# Reshaping an antibody against dephospho-CoA kinase

The target is GTP-dependent dephospho-CoA kinase from Pyrobaculum arsenaticum.

Target sequence: MTCYKLSRRRDLFAFPYPLTVWRDPPRSVEVVRDFVESYDIRHIYTVGDVVTRNFLEYGLAPTSVAVDEKTRRGIKVEGLGLYKRVIRVNNPPGYITEEAWAAVEEAVEGGVLIKVDGEEDMLSLAFIKLAPPRSVVAYGHYLGALVAIPVDWYRDSILRLFNYLEQCQQKA

Starting antibody Fv: VH: EVQLLESGGDLVQPGGSLRLSCAASGFTFSSYAMSWVRQAPGKGLEWVSAISGSGGRTNYADSVKGRFTISRDNSQNTLYLQMNSLRVEDTAVYICAKDWGYYYGYFDYWGQGTLVTVSS VL: DIQMTQSPSSLSASVGDRVTITCRASQGISSWLAWFQQKPGKAPKSLIYAASKLQSKVPTQFSGSGSGTDFTLTISSLQPEDFATYYCQQYYDYPYTFGGGTKVEIK

This is the structural model for those sequences.
Amino acid sequence: MTCYKLSRRRDLFAFPYPLTVWRDPPRSVEVVRDFVESYDIRHIYTVGDVVTRNFLEYGLAPTSVAVDEKTRRGIKVEGLGLYKRVIRVNNPPGYITEEAWAAVEEAVEGGVLIKVDGEEDMLSLAFIKLAPPRSVVAYGHYLGALVAIPVDWYRDSILRLFNYLEQCQQKA
Amino acid sequence: EVQLLESGGDLVQPGGSLRLSCAASGFTFSSYAMSWVRQAPGKGLEWVSAISGSGGRTNYADSVKGRFTISRDNSQNTLYLQMNSLRVEDTAVYICAKDWGYYYGYFDYWGQGTLVTVSS
Amino acid sequence: DIQMTQSPSSLSASVGDRVTITCRASQGISSWLAWFQQKPGKAPKSLIYAASKLQSKVPTQFSGSGSGTDFTLTISSLQPEDFATYYCQQYYDYPYTFGGGTKVEIK
């Protein structure tokens, strides 16, 4: 997969796409759990430290997770030791780097903790593109909501966001 | 450390009932699906039943459907299997297995099992 | 239901031998296949997930390969502690199903 960077229409990347849950945890996690059980979801991917902590703490264990170095500011996520495969990537703000793509490609198969040096938020797009059927990709919205994307229903709609990204230059 | 300890296996007559328990520790029990897998003496592994972390979704092998009921008590970190209308072919070691995720299907930790013998 | 056909059902080998065990699914299961080791009187132990990913603390003589319908567990150099029964398991779809097992015995 090719490196991408955010170019324009940042507002579309911040849009609260379905499913967006405007509730505090644990209720936000409970809504996603009800969806997971009702629609036979098999794979849950979380992007971001707070989302990952909430899912683990409130009873909805993710298949793989992505977190950044900002976690070190005193947030401890219990349960990360169950992810035995740890991959570190560099991913500048607004980018999906080639190494981030490779990490997500492995992570969709399960059991992976991705530790991002930089920002992890764009990795949600990589998860949405690469996740198998029966998957949900969950991340936090800047206004405090939980966004949970069921890929079977919304993958194609969300992937239109790639129209507003530029490929990174890789010429020798 | 993840630990799973089964109990309740016994000798019962055909048509009888038995309840198995599995005590879990070392992980957030309610976050993970659990399964029962059985192994008849000298035979291979057979999946029996699964339950989601909340208990909201259950599944059964056809051979036990209608006779067995899986349940869990998340406040006591305990998984159960209620077995009714037992048959000789239900004779096996019943093993508790932890799912890797909420309802993923891959089992990362297993108990030692408890023996159920169904005979006249 | 997805049937898993495992072969051979048993084999005899010496320490240091390369051992190959195969597992075939009755339909495509992508890479949603696991391998387990079980010693007599003991709980099964996870070796491989996603067809080829080595579980934590599993020795490197174990490897897995395959996708779709044909899968292989390889023990590159058999150790004394590797004499056991090995099972494949698909977790692609309900109900979860196991192969019949392969008993690896000392020659």

All structures and binding effects here are predicted by computation, not measured in a laboratory.

## Round 1: H:Ser30 to His, H:Tyr102 to Asn

H: and L: mark the antibody's heavy and light chains, each numbered sequentially; unprefixed residues are the target's. In the starting design, our first reference, H:Ser30 grazes Gly59. H:Tyr102 lies against Arg33, Val36, Glu37, Gly59 and Leu60 and hydrogen-bonds to Glu37.

Predicted binding is about the same, so the reference stays. The histidine bonds to the backbone of Glu57 and Gly59, while the asparagine keeps the Glu37 bond but packs only against Leu60. Gain and loss may cancel.

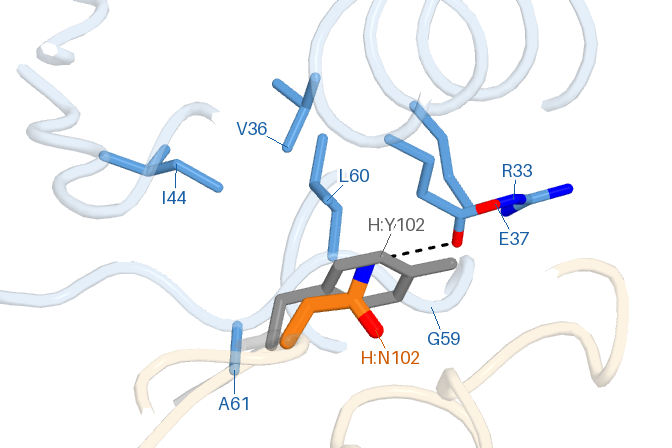
H:Tyr102 to Asn near Arg33, Glu37 and Leu60, with the old side chain gray, the new one orange and target residues blue. The close-ups each come from a single predicted structure, whose polar contacts are dashed; the discussion ignores those that don't recur across predictions.

## Round 2: H:Gly101 to Ser, H:Tyr103 to Trp

H:Gly101 only brushes Ala61, and H:Tyr103 hydrogen-bonds through its backbone to Arg42.

The pair ranks far better and becomes the reference. The tryptophan bonds to Asp40 instead, the serine sits loosely by Ala61, Pro62 and Thr63, and L:Asp93 loses its salt bridge to Arg134. These contacts do not explain so large a gain, and neither swap can be credited alone.

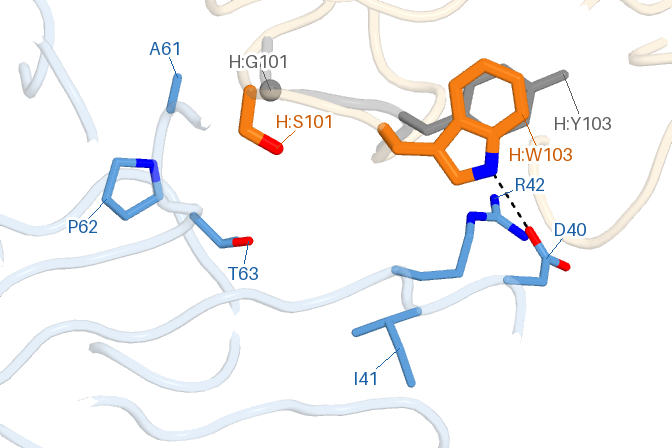
H:Tyr103 to Trp and H:Gly101 to Ser, with Asp40, Arg42, Ala61 and Thr63.

## Round 3: H:Ser35 to His, H:Ala50 to Val, H:Ser101 to Ala

Neither H:Ser35 nor H:Ala50 steadily contacts the target, and H:Ser101 just skims Ala61 to Thr63.

The modelled interaction is essentially unchanged, and the swaps are dropped. The histidine and valine also make no lasting contact, and alanine sits as loosely as serine, which probably explains the indifference. H:Trp103 loses its Asp40 bond at no evident cost.

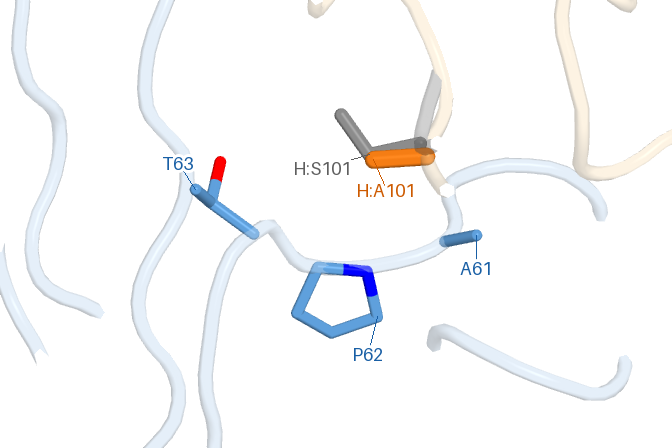
H:Ser101 to Ala beside Ala61, Pro62 and Thr63.

## Round 4: H:Ser31 to Tyr, H:Trp100 to His

H:Ser31 hydrogen-bonds to the backbone of Leu56, Gly59 and Ala61. H:Trp100 rests on Gly110 and Gly111.

The modelled interface deteriorates, so the reference holds. The tyrosine adds packing on Leu56 and Leu82 but keeps only the Leu56 bond, the histidine finds no steady contact, and the antibody shifts. Glycines expose flat backbone that suits a broad ring, so losing tryptophan may be costly; the tyrosine's bulk could also be responsible.

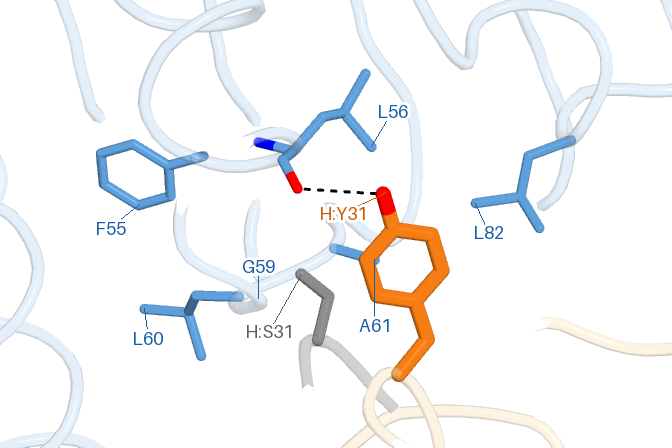
H:Ser31 to Tyr among Leu56, Gly59, Ala61 and Leu82.

## Round 5: H:Asn59 to Tyr, H:Trp103 to Phe

H:Asn59 has no stable target partner, while H:Trp103 bonds to Asp40.

This variant ranks level with the reference and is set aside. Phenylalanine lacks tryptophan's ring NH and instead leans on helix residues Val36 and Glu37 and on Arg42. The tyrosine stays unengaged. Lost backbone bonds from H:Tyr104 and L:Tyr91 to Arg42, and L:Asp93 nearing the like-charged Asp40, may offset the new packing.

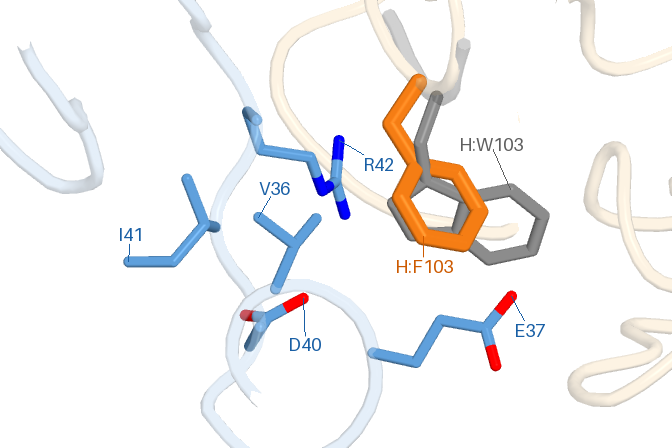
H:Trp103 to Phe with Val36, Glu37, Asp40 and Arg42.

## Round 6: H:Ser101 to Phe, L:Ser56 to Asp

H:Ser101 hardly reaches the loop from Ala61 to Thr63, and L:Ser56 lies against Lys84.

Predicted binding is stronger, and both swaps enter the reference. The phenylalanine nestles among Pro62, Thr63, Leu82, Tyr83 and Gly111, and the aspartate still touches Lys84. H:Trp100 gains a bond to the Leu82 backbone, although H:Ser31 loses those to Leu56 and Ala61. Filling a largely nonpolar patch is the likely benefit, but this round does not separate the swaps.

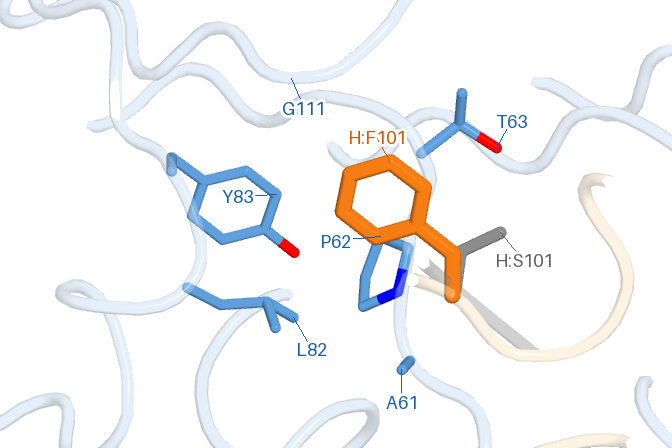
H:Ser101 to Phe with Pro62, Thr63, Leu82, Tyr83 and Gly111.

## Round 7: H:Phe101 to Met, L:Gln55 to Glu

H:Phe101 covers the patch around Leu82 and Tyr83, while L:Gln55 grazes Lys84.

The modelled interaction gets slightly weaker, and neither swap is kept. L:Glu55 and L:Asp56 both form salt bridges with Lys84, but methionine packs only on Thr63 and Tyr83. A flexible chain seems to fill the space less well than a ring, outweighing the charge pairing.

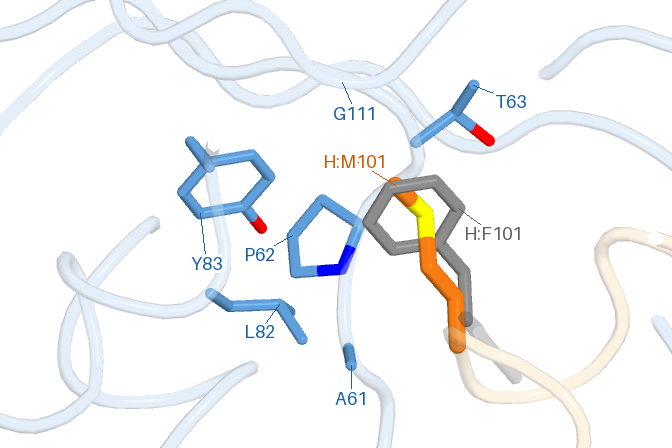
H:Phe101 to Met near Thr63, Leu82 and Tyr83.

## Round 8: H:Ser31 to Asn, H:Phe101 to Ala, L:Gln55 to Glu

In the reference, H:Ser31 rests only on Gly59, H:Phe101 fills its patch, and L:Gln55 skims Lys84.

Together the swaps are expected to hurt slightly, so they are discarded. The asparagine bonds to the backbone of Leu56, Gly59, Leu60 and Ala61. Alanine gives up the ring's packing, H:Trp100 loses its Leu82 bond, and the glutamate scarcely reaches Lys84. The new hydrogen bonds may partly repay the lost packing.

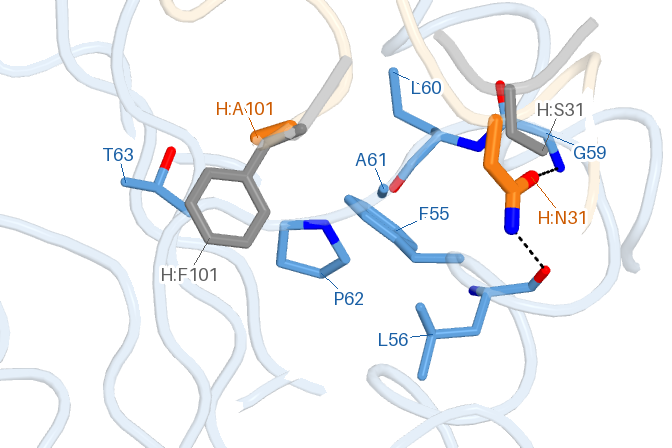
H:Ser31 to Asn and H:Phe101 to Ala, with Leu56 and Gly59 through Thr63.

## Round 9: H:Phe101 to Ala, L:Gln55 to Glu

The ring against Tyr83 and the glutamine near Lys84 are replaced again, this time leaving H:Ser31 in place.

The design ranks worse, and the reference stands. Both new side chains make only glancing contact, and the H:Trp100 bond to Leu82 again disappears. Round 8 differs only by H:Asn31 and loses less, suggesting that asparagine helps in this setting, probably because its amide suits exposed backbone.

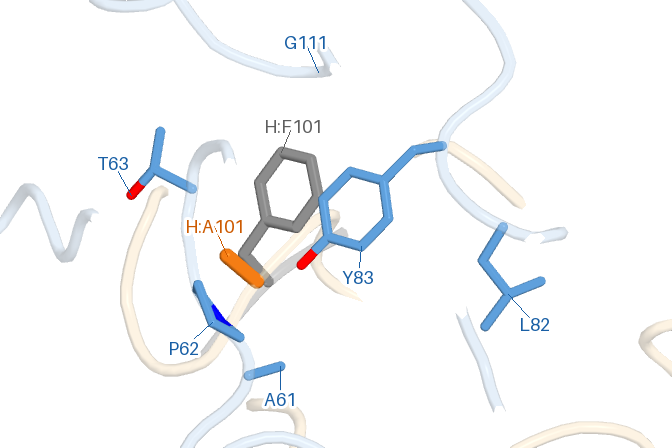
H:Phe101 to Ala with Pro62, Thr63, Leu82 and Tyr83.

## Round 10: H:Ser31 to Asn, H:Phe101 to Ala, L:Asp56 to Ser

The outgoing residues touch Gly59, the nonpolar patch and Lys84, respectively.

Predicted binding is weaker, and nothing carries forward. The asparagine makes its backbone bonds and the serine still meets Lys84, but alanine leaves the patch uncovered. That vacancy, shared with rounds 8 and 9, is the likeliest cause; removing a negative charge beside Lys84 may add to it.

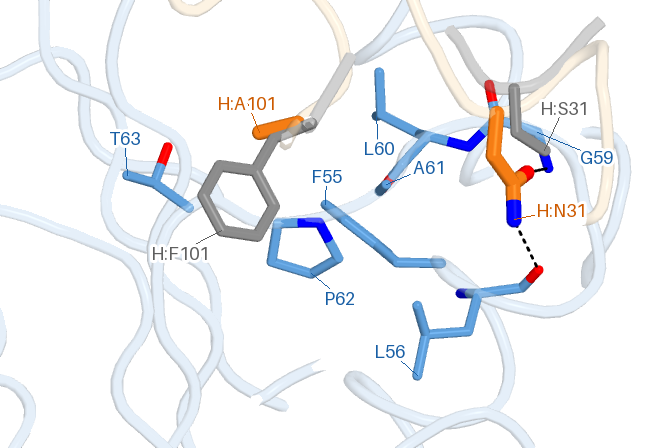
H:Ser31 to Asn and H:Phe101 to Ala near Leu56, Gly59, Ala61 and Thr63.

## Round 11: H:Ser31 to Asn, H:Asn59 to Tyr, H:Trp103 to Phe, L:Gln55 to Glu

H:Ser31 touches Gly59, H:Asn59 has no steady partner, and L:Gln55 brushes Lys84. H:Trp103 now lies on Val36, Glu37 and Arg42.

The modelled interface improves slightly, making this the reference. H:Asn31 bonds to the backbone of Leu56, Gly59 and Ala61, and H:Tyr59 to Asp40. H:Phe103 retains Val36 and Glu37, and L:Glu55 forms a salt bridge with Lys84. All four swaps appeared in discarded variants; their polar contacts plausibly pay off here because H:Phe101 is present.

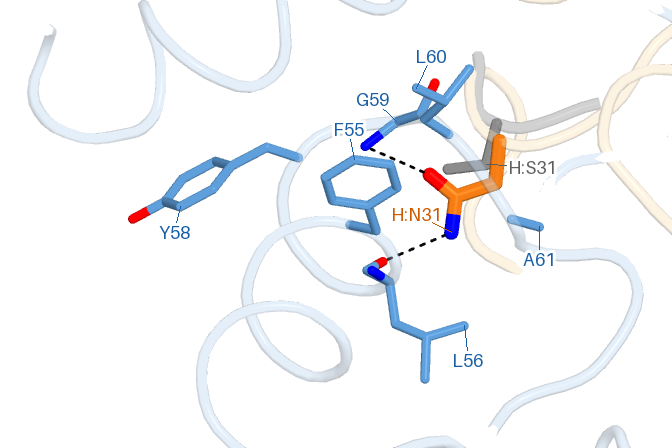
H:Ser31 to Asn beside Leu56, Gly59 and Ala61.

## Round 12: H:Asn31 to Ser, H:Phe101 to Met, H:Gly105 to Asp

H:Asn31 holds the backbone around Gly59, H:Phe101 occupies its patch, and H:Gly105 makes no lasting target contact.

This combination ranks far worse and is dropped. The antibody cannot be placed reliably, so contacts offer no explanation. H:Ser31 and H:Met101 occurred together in round 7 with only a slight loss, which casts suspicion on the aspartate. The loop may need glycine's small size or flexibility.

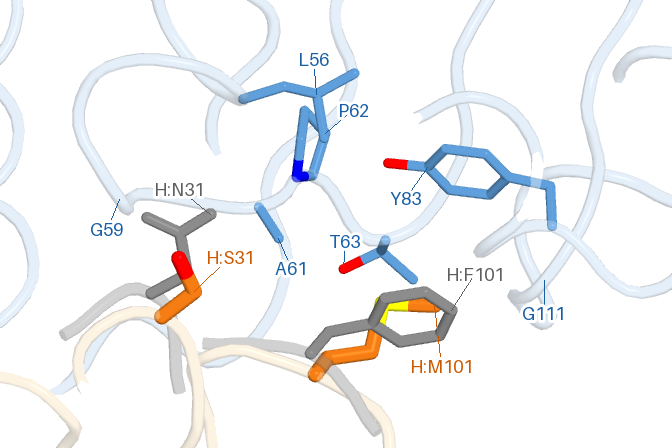
H:Asn31 to Ser and H:Phe101 to Met, with Leu56, Gly59, Thr63 and Tyr83.

## Round 13: H:Asn31 to Ser, L:Ser30 to Arg, L:Tyr92 to Asp

H:Asn31 bonds to Leu56, Gly59 and Ala61. L:Ser30 lacks a steady contact, and L:Tyr92 bonds through its backbone to Arg134.

Predicted binding hardly moves, leaving the reference in place. The serine loses the backbone bonds, the arginine reaches Pro132, and the aspartate only grazes Arg42 and Arg134. The new packing may compensate, though the contacts do not fully explain the tie.

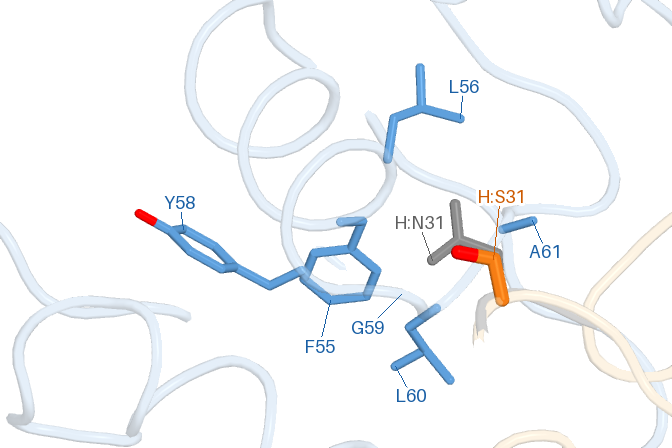
H:Asn31 to Ser next to Leu56, Gly59 and Ala61.

## Round 14: L:Ser30 to Arg, L:Tyr92 to Asn

Again L:Ser30 starts without a partner, and L:Tyr92 with its backbone bond to Arg134.

The pair is expected neither to help nor to hurt, and is not kept. Arginine meets Pro132 and L:Asp56 pairs with Lys84, but L:Asn92 loses the Arg134 bond and H:Asn31 its Ala61 bond. These small changes seem to balance.

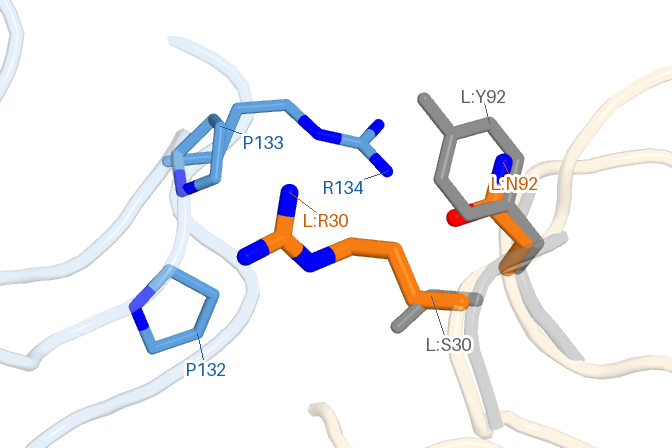
L:Tyr92 to Asn and L:Ser30 to Arg by Pro132, Pro133 and Arg134.

## Round 15: H:Asn31 to Ser, H:Phe101 to Met, L:Tyr92 to Trp

The old residues engage the backbone around Gly59, the nonpolar patch and Arg134, respectively.

The variant ranks slightly worse, so the reference remains. Tryptophan keeps the Arg134 bond and adds Pro132. The likely costs are serine's lost backbone bonds and methionine's lost packing on Pro62 and Gly111. Round 12 shares these heavy-chain swaps, further implicating H:Asp105 in its much larger drop.

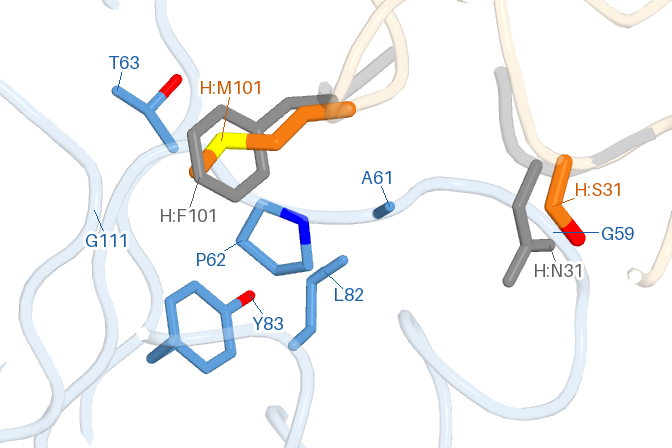
H:Phe101 to Met and H:Asn31 to Ser, with Gly59, Thr63, Leu82 and Tyr83.

## Round 16: H:Thr28 to Lys, H:Ser30 to Arg, L:Tyr92 to Asp

H:Thr28 has no stable contact, H:Ser30 skims Gly59, and L:Tyr92 offers Arg134 its backbone.

The modelled interaction gets slightly stronger, and all three swaps join the reference. The lysine forms a salt bridge with Glu57, while the arginine bonds to that residue's backbone and lies along Tyr58 and Gly59. The aspartate keeps the Arg134 bond and adds a salt bridge, unlike in round 13. Complementary charges probably help, though no swap is isolated.

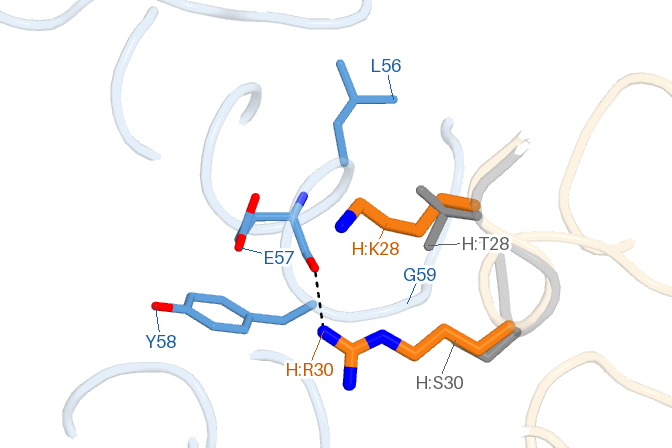
H:Ser30 to Arg and H:Thr28 to Lys near Glu57, Tyr58 and Gly59.

## The resulting design

The round 16 design is the best overall and ranks far better than the start. It carries H:Lys28, H:Arg30, H:Asn31, H:Tyr59, H:Phe101, H:Phe103, L:Glu55, L:Asp56 and L:Asp92.

Final sequence: VH: EVQLLESGGDLVQPGGSLRLSCAASGFKFRNYAMSWVRQAPGKGLEWVSAISGSGGRTYYADSVKGRFTISRDNSQNTLYLQMNSLRVEDTAVYICAKDWFYFYGYFDYWGQGTLVTVSS VL: DIQMTQSPSSLSASVGDRVTITCRASQGISSWLAWFQQKPGKAPKSLIYAASKLEDKVPTQFSGSGSGTDFTLTISSLQPEDFATYYCQQYDDYPYTFGGGTKVEIK

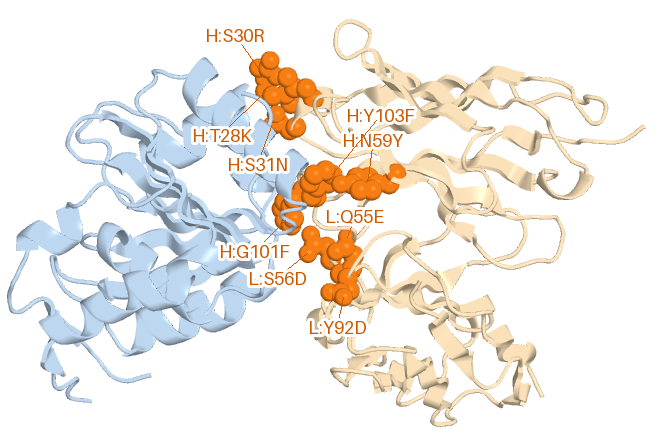
The whole final complex, with the target pale blue, the antibody pale orange and side chains that differ from the start as orange spheres.

## What this target wants from a binder

The predictions favor an aromatic core: H:Trp100 against Leu82, Lys84 and Gly111; H:Phe101 in the patch between Pro62 and Tyr83; H:Tyr102 and H:Phe103 (or tryptophan there) on the Glu37 helix; and H:Tyr104 against His43 and Thr63.

Around it, they favor hydrogen-bonding side chains, with H:Asn31 at the backbone near Gly59 and H:Tyr59 at Asp40. They also lean toward matched charges: positive at H:28 and H:30 near Glu57, negative at L:55 and L:56 near Lys84, and negative at L:92 near Arg134. These swaps arrived in groups, so their separate worth is uncertain.

The predictions argue against replacing H:Phe101 with alanine or methionine, a loss that added polar contacts never fully repay. They also disfavor tyrosine at H:31 combined with histidine at H:100 and, by inference, aspartate in place of H:Gly105.